# Minibinder design against a type VI secretion protein

The target is a type VI secretion protein from Pseudomonadota.

Target sequence: MLCGSLHAANQRVETMGRKSVSLALSLSLSALTLSGLWLSSARADTGTQYSAQDKLRNWALSHCLAKAYGTETAAGRDASITASIALEHSKASAESMQKLDAMVDKYLRRSYSGPVQGQFKTKKCLDLYTSAELKTLSKNIVARDR

Starting binder: MSLERRKKALKKKVKIAFLTGDESFLIGLSSSQQEIIKEGLERLKPIKKEGDEEAAKELLAEYMEKAEKELEKE

Co-folded model of the target and the binder:
């Protein structure tokens, strides 16, 4: 019974191989071009692409910069708006935000030195943002406050 | 943004400010709301020093309500 099916399939495969291969290649090229246009369109609107963990890290960075520069400066005010928006959309508890605030303050209290004199306010906030301990705290908050 | 969402965000900011003692969480609130909540933070200082957690919770509830009423005027 299987030998009859294999013989018929062999003949169909040979016939399809000449014409069907050409049609399949054309369809594949059309599908790739459509998929590429779709992806380009989707990337134009990235306002909601951050994970819950990254939203908390973005809050911590923005809050750090707002505190470091002060809201009397244009940079500090701009950072404070972003921090306020992130806080309003966060599911993190007030107690979790207290922990994040303490970590922000810890990084702002760090002492930095180097060949160029400065306050290093931006560097302190970048070191917070990239730190393993902020990543861990943010991950634990997302898990706890879900 | 709906009024209910604005009230929820406001109450969260007031609670965080009370827990931390950090006025930077008031950023983005109106001047009148910031003045109300700063008054609450000053009243909170002796209560925290005494460790009276129930009085602190009652004060928080009072100032969350005051801030909400001020928001409704906007």
């Amino acid at each position: 019974m299987l030998c009859g099916s294999l013989h018929a399939a062999n003949q169909r495969v040979e016939t399809m191989g000449r014409k069907s291969v050409s049609l399949a290649l054309s369809l594949s090229l059309s599908a790739l071009t459509l998929s590429g246009l779709w992806l380009s369109s989707a990337r134009a609107d990235t306002g909601t692409q951050y994970s819950a963990q990254d939203k908390l890290r973005n809050w911590a960075l923005s809050h750090c910069l707002a505190k470091a520069y002060g809201t009397e400066t244009a940079a500090g005010r701009d950072a404070s708006i972003t921090a306020s928006i992130a806080l309003e959309h966060s599911k993190a508890s007030a107690e979790s935000m207290q922990k994040l605030d303490a970590m922000v303050d810890k990084y702002l209290r760090r002492s930095y030195s180097g060949p160029v004199q400065g306050q290093f306010k931006t560097k302190k906030c970048l070191d917070l943002y990239t730190s393993a301990e902020l990543k861990t705290l943010s991950k634990n908050i997302v898990a706890r406050d879900r | 943004m709906s009024l209910e969402r604005r009230k929820k965000a406001l109450k969260k900011k007031v609670k965080i400010a009370f827990l931390t003692g950090d006025e930077s969480f008031l950023i983005g609130l109106s001047s009148s709301q910031q003045e109300i909540i700063k008054e609450g933070l000053e009243r909170l200082k002796p209560i925290k020093k005494e460790g009276d957690e129930e009085a602190a919770k009652e004060l928080l509830a009072e100032y969350m309500e005051k801030a909400e009423k001020e928001l409704e005027k906007e």

Binding was never measured; all structures and outcomes here are computed predictions.

## Trial 1: L19Y

With L19Y in place, the binder is predicted to fall far behind the starting design, which remains the reference. In the binder's first helix, Leu19 lies against target Ala94, Glu95 and Gln98, and its backbone hydrogen-bonds to Gln98. The tyrosine variant cannot be placed reliably, so the cause is unclear.

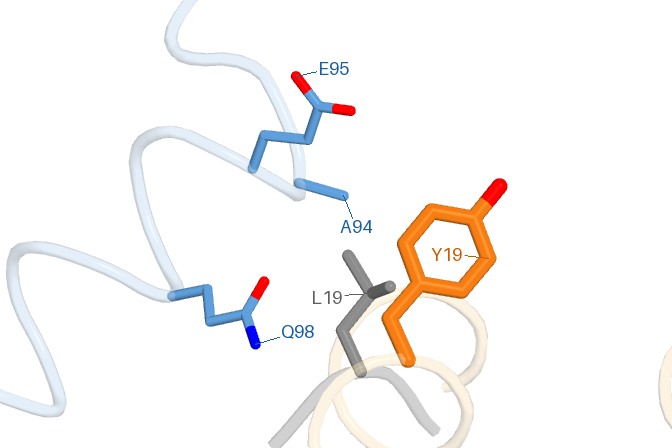
L19Y beside target Ala94, Glu95 and Gln98, with the old side chain gray, the new one orange and target residues blue. These views use one predicted model apiece and draw its polar contacts as dashes; a bond that most other predictions lack is treated as absent in the text.

## Trial 2: F25L

Predicted binding holds steady after F25L, which is not kept. Phe25, in the binder's second helix, meets target Trp59, His63 and Asp101. Leucine reaches only His63, while binder Asp22 gains packing against target Lys67. A smaller hydrophobic side chain seems adequate here.

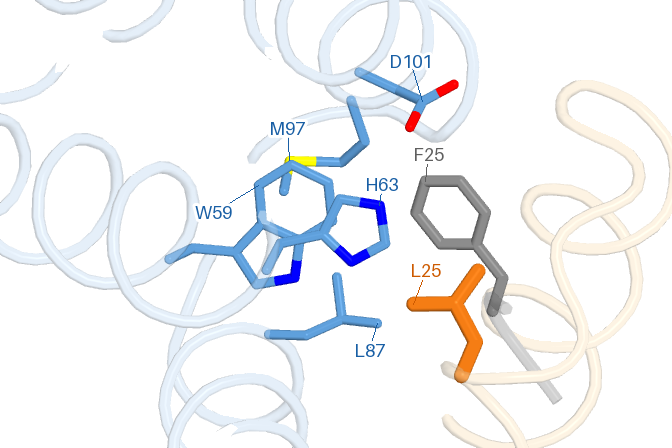
F25L with target Trp59, His63, Leu87, Met97 and Asp101.

## Trial 3: R5Y + K12L + F25M

Computed affinity after R5Y + K12L + F25M stands far below the reference's, and no dependable binding mode emerges. Binder Arg5 has no stable contact to lose, but Lys12 rests on target Leu87 and hydrogen-bonds to the loop backbone at Ser90 and Ala92. Leucine cannot supply those bonds, though either accompanying replacement could also be responsible.

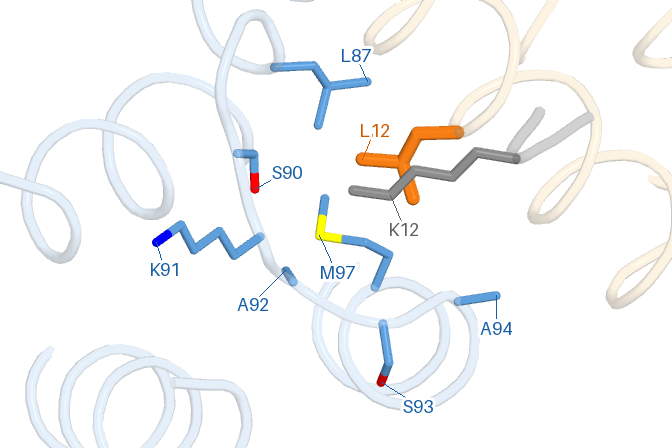
K12L with target Leu87, Ser90 through Ala94, and Met97.

## Trial 4: R5N + K15E + I16T

Should the binder carry R5N + K15E + I16T, its affinity is expected to fall. Position 5 stays unengaged. Glu15 still touches target Ala94 but gives up the lysine's salt bridge to Glu95. Ile16 sits against target Leu87, Ala94 and Met97, whereas the smaller, polar threonine only grazes the latter two. Either loss could contribute.

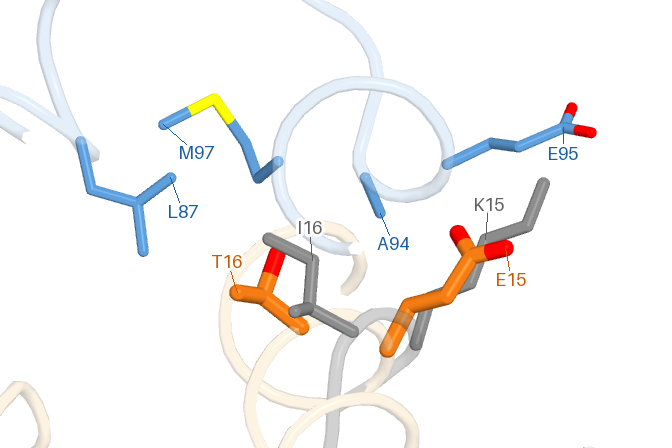
I16T and K15E with target Leu87, Ala94, Glu95 and Met97.

## Trial 5: E35K

With E35K, the modelled binder matches the reference, and the replacement is dropped. Neither side chain has a lasting target contact from the binder's third helix, which probably explains why reversing the charge matters little. Elsewhere, binder Ser24 comes to touch target Lys67.

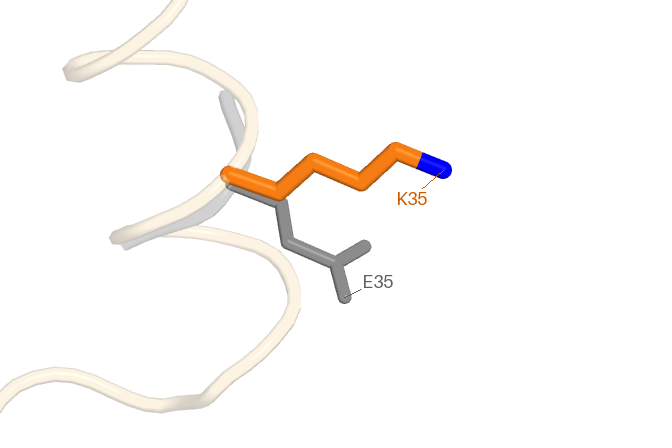
E35K, with no target residue near enough to draw.

## Trial 6: I16L

Predicted binding improves with I16L, making this variant the reference. Leucine keeps the contacts with target Leu87, Ala94 and Met97 and adds Gln98, although binder Thr20 loses touch with target Asp101. Branching farther from the backbone may suit this largely nonpolar patch, and leucine is generally the better helix former.

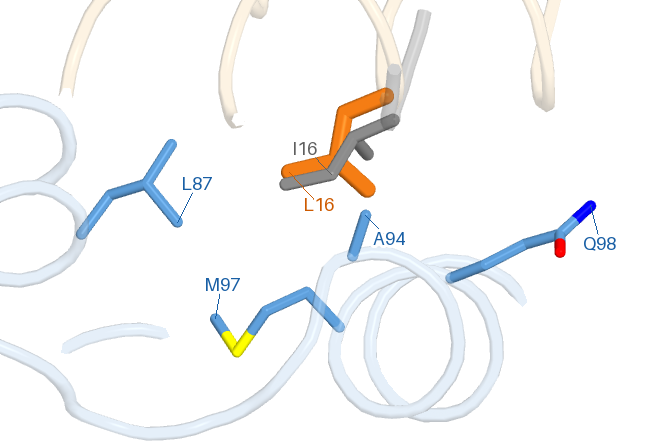
I16L with target Leu87, Ala94, Met97 and Gln98.

## Trial 7: L19W

Affinity after L19W is predicted to stand above the reference's, so tryptophan is carried forward. It covers target Glu95 as well as Ala94 and Gln98, while the backbone hydrogen bond to Gln98 and binder Lys15's salt bridge to Glu95 disappear. The broad indole face may more than compensate. Given tyrosine's earlier result, an aromatic ring alone does not explain the gain.

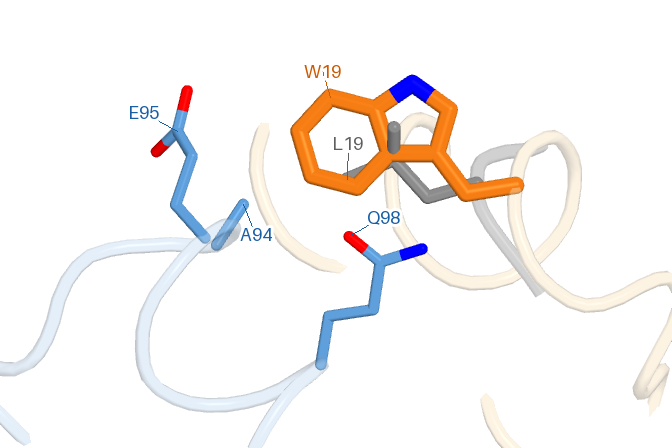
L19W with target Ala94, Glu95 and Gln98.

## Trial 8: K13L

Should the binder carry K13L, its modelled affinity drops sharply. Lys13, in the first helix, hydrogen-bonds to target Ser84, lies along Leu87 and Glu88, and forms a salt bridge with Glu88. Leucine retains only Leu87, suggesting that the charged tip matters. Binder Trp19 also loses target Gln98, and Ile27 its backbone bond to Ser84; new packing by binder Met1 and Ile27 does not make up the difference.

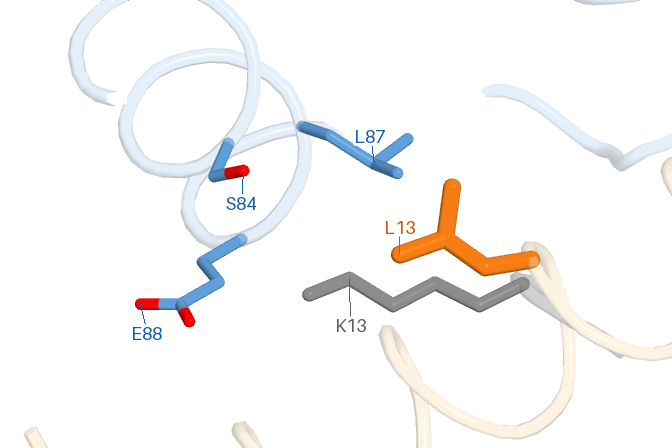
K13L with target Ser84, Leu87 and Glu88.

## Trial 9: K12G + K13R + F25Y

With K12G + K13R + F25Y, the binder is predicted to do far worse than the reference, and its placement is uncertain. Glycine removes the side chain that bonds to the target backbone at Leu87, Ser90 and Ala92. Arginine keeps the charge facing target Glu88 but alters its geometry, and tyrosine adds a hydroxyl near His63 and Asp101. This trial cannot separate their effects.

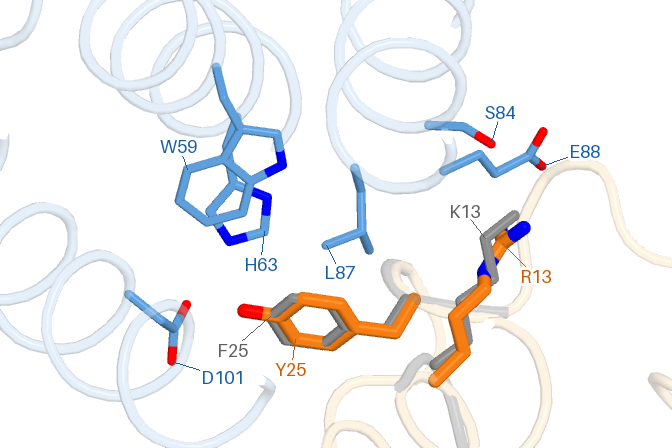
F25Y and K13R, overlaid on the earlier design's pose, with target Trp59, His63, Ser84, Leu87, Glu88 and Asp101.

## Trial 10: F25K

Computed binding deteriorates greatly with F25K, leaving no credible arrangement of the complex. Lysine might seem a natural partner for target Asp101, but it probably replaces the ring's hydrophobic contact with Trp59 and His63 poorly.

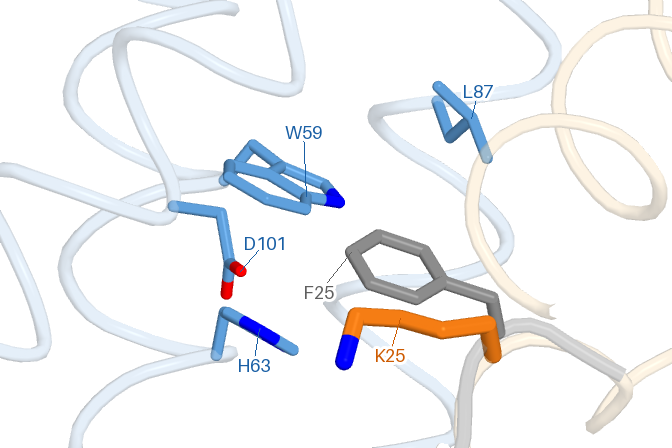
F25K with target Trp59, His63, Leu87 and Asp101.

## Trial 11: F25Y

Predicted affinity after F25Y alone exceeds the reference's, and the replacement is kept. Tyrosine preserves phenylalanine's contacts, adds target Leu87 and hydrogen-bonds to His63 and Asp101; binder Ile27 also gains target Ile81. A hydrophobic ring with a polar tip appears to suit this mixed site. The loss in trial 9 therefore points toward K12G, K13R or both.

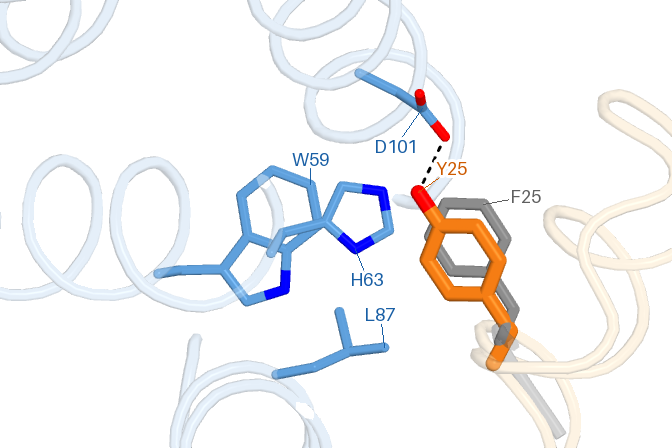
F25Y with target Trp59, His63, Leu87 and Asp101.

## Trial 12: A9I + G28L + E70Q

Should the binder carry A9I + G28L + E70Q, its affinity is expected to rise, and all three enter the reference. In the loop after the binder's second helix, Gly28 only skims target Ser84 and Glu88, whereas leucine settles against Ile81, Ser84 and Ile85. Ile9 touches target Glu88 as alanine did, and position 70 stays off the interface.

Binder Arg5 gains a hydrogen bond to the target's Glu88 backbone, while Lys12 loses its Leu87 backbone bond and Ser93 contact, and Tyr25 its packing on Asp101. Leu28's hydrophobic contact is a plausible source of the gain, but it is not tested alone.

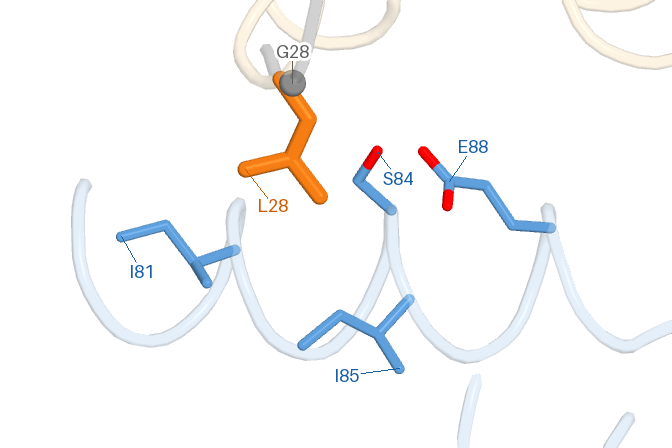
G28L with target Ile81, Ser84, Ile85 and Glu88.

## Trial 13: L16I

With L16I, the binder is predicted to underperform the reference by a wide margin. Isoleucine keeps target Leu87, Ala94 and Met97 but loses Gln98, even as binder Thr20 regains target Asp101 and Tyr25 bonds to His63. The direction agrees with trial 6, though the contacts hardly account for so large a drop.

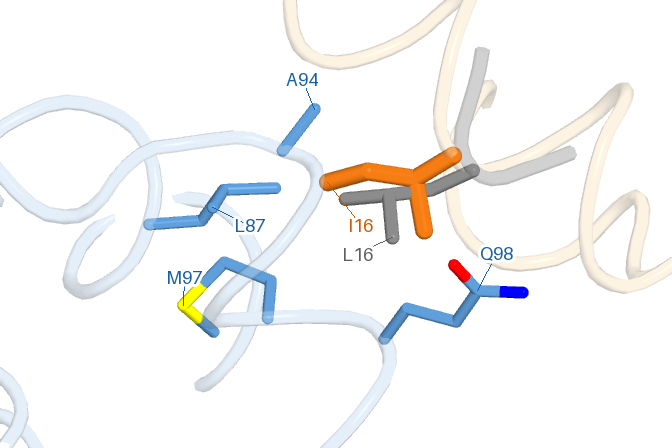
L16I with target Leu87, Ala94, Met97 and Gln98.

## Trial 14: K15G

Modelled binding weakens severely after K15G. Binder Lys15 now touches only target Ala94, yet removing it also costs Trp19 its contacts with Ala94 and Glu95. The lysine may brace the tryptophan one turn away, and glycine may loosen the helix itself.

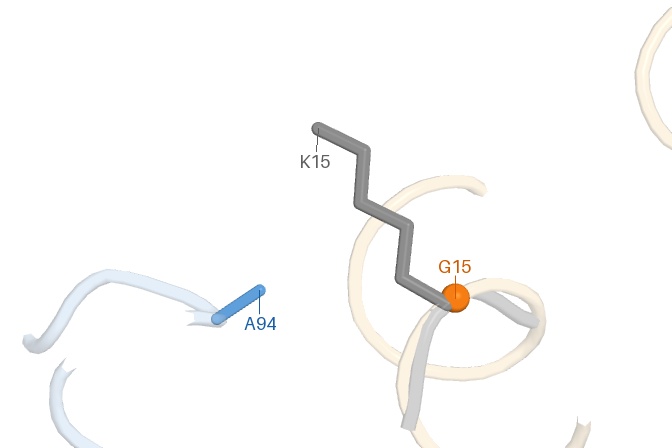
K15G with target Ala94.

## Trial 15: I27E

Computed affinity after I27E stands level with the reference's, so isoleucine stays. Binder Ile27, in the second helix, leans on target Arg77 and Ile81. Glutamate forms a salt bridge with Arg77, hydrogen-bonds to Ser80 and, through its backbone, to Ser84, and still touches Ile81. Binder Tyr25 gains contacts with target His63 and Asp101, but Leu28 loses Ile81. That loss and the cost of stripping water from a charge may offset the new bonds.

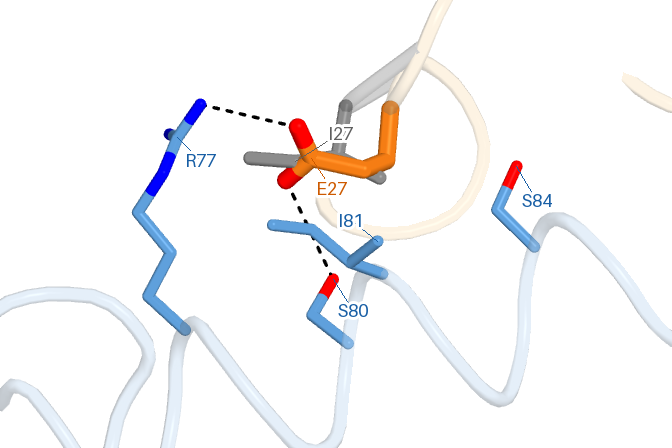
I27E with target Arg77, Ser80, Ile81 and Ser84.

## Trial 16: L16R

Should the binder carry L16R, its predicted affinity falls steeply, and the model finds no convincing position for it. A long, charged side chain probably fits badly where leucine nestles among target Leu87, Ala94, Met97 and Gln98.

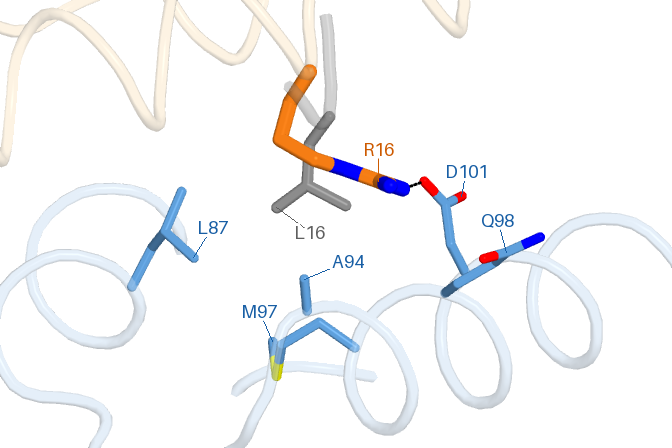
L16R with target Leu87, Ala94, Met97, Gln98 and Asp101.

## The resulting design

The best design is the reference from trial 12, carrying A9I + I16L + L19W + F25Y + G28L + E70Q. It is predicted to bind far better than the starting binder, with a confidently modelled interface.

Final binder: MSLERRKKILKKKVKLAFWTGDESYLILLSSSQQEIIKEGLERLKPIKKEGDEEAAKELLAEYMEKAEKQLEKE

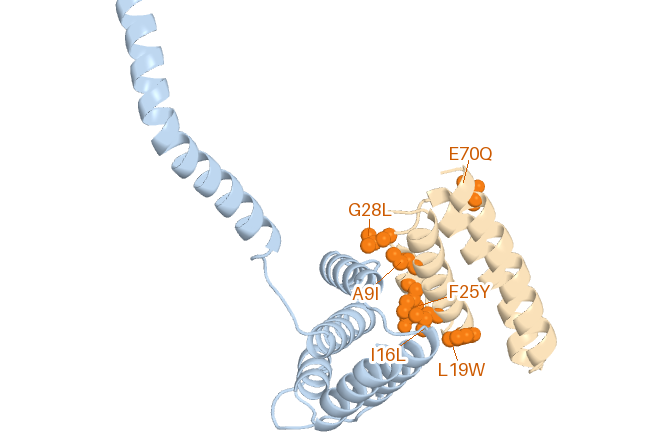
The final complex, with the target pale blue, the binder pale orange and side chains that differ from the start as orange spheres.

## What this target wants

The predictions favor leucine at binder position 16, against target Leu87, Ala94 and Met97, and tryptophan at 19, across Ala94, Glu95 and Gln98. At binder position 25 they favor tyrosine, which meets target Trp59 and His63 and hydrogen-bonds to Asp101. Leu28 against target Ile81 and Ile85 looks useful, on evidence from a combined trial.

They also favor keeping binder Lys13 for target Ser84 and Glu88, Lys15 beside Trp19 and, less certainly, Lys12 for the target's Ser90–Ala92 loop backbone. Binder position 27 accepts isoleucine or glutamate, and position 35 tolerates a charge reversal.

The models argue against isoleucine or arginine at binder position 16, lysine at 25, leucine at 13, glycine at 15 and, at least in the starting background, tyrosine at 19.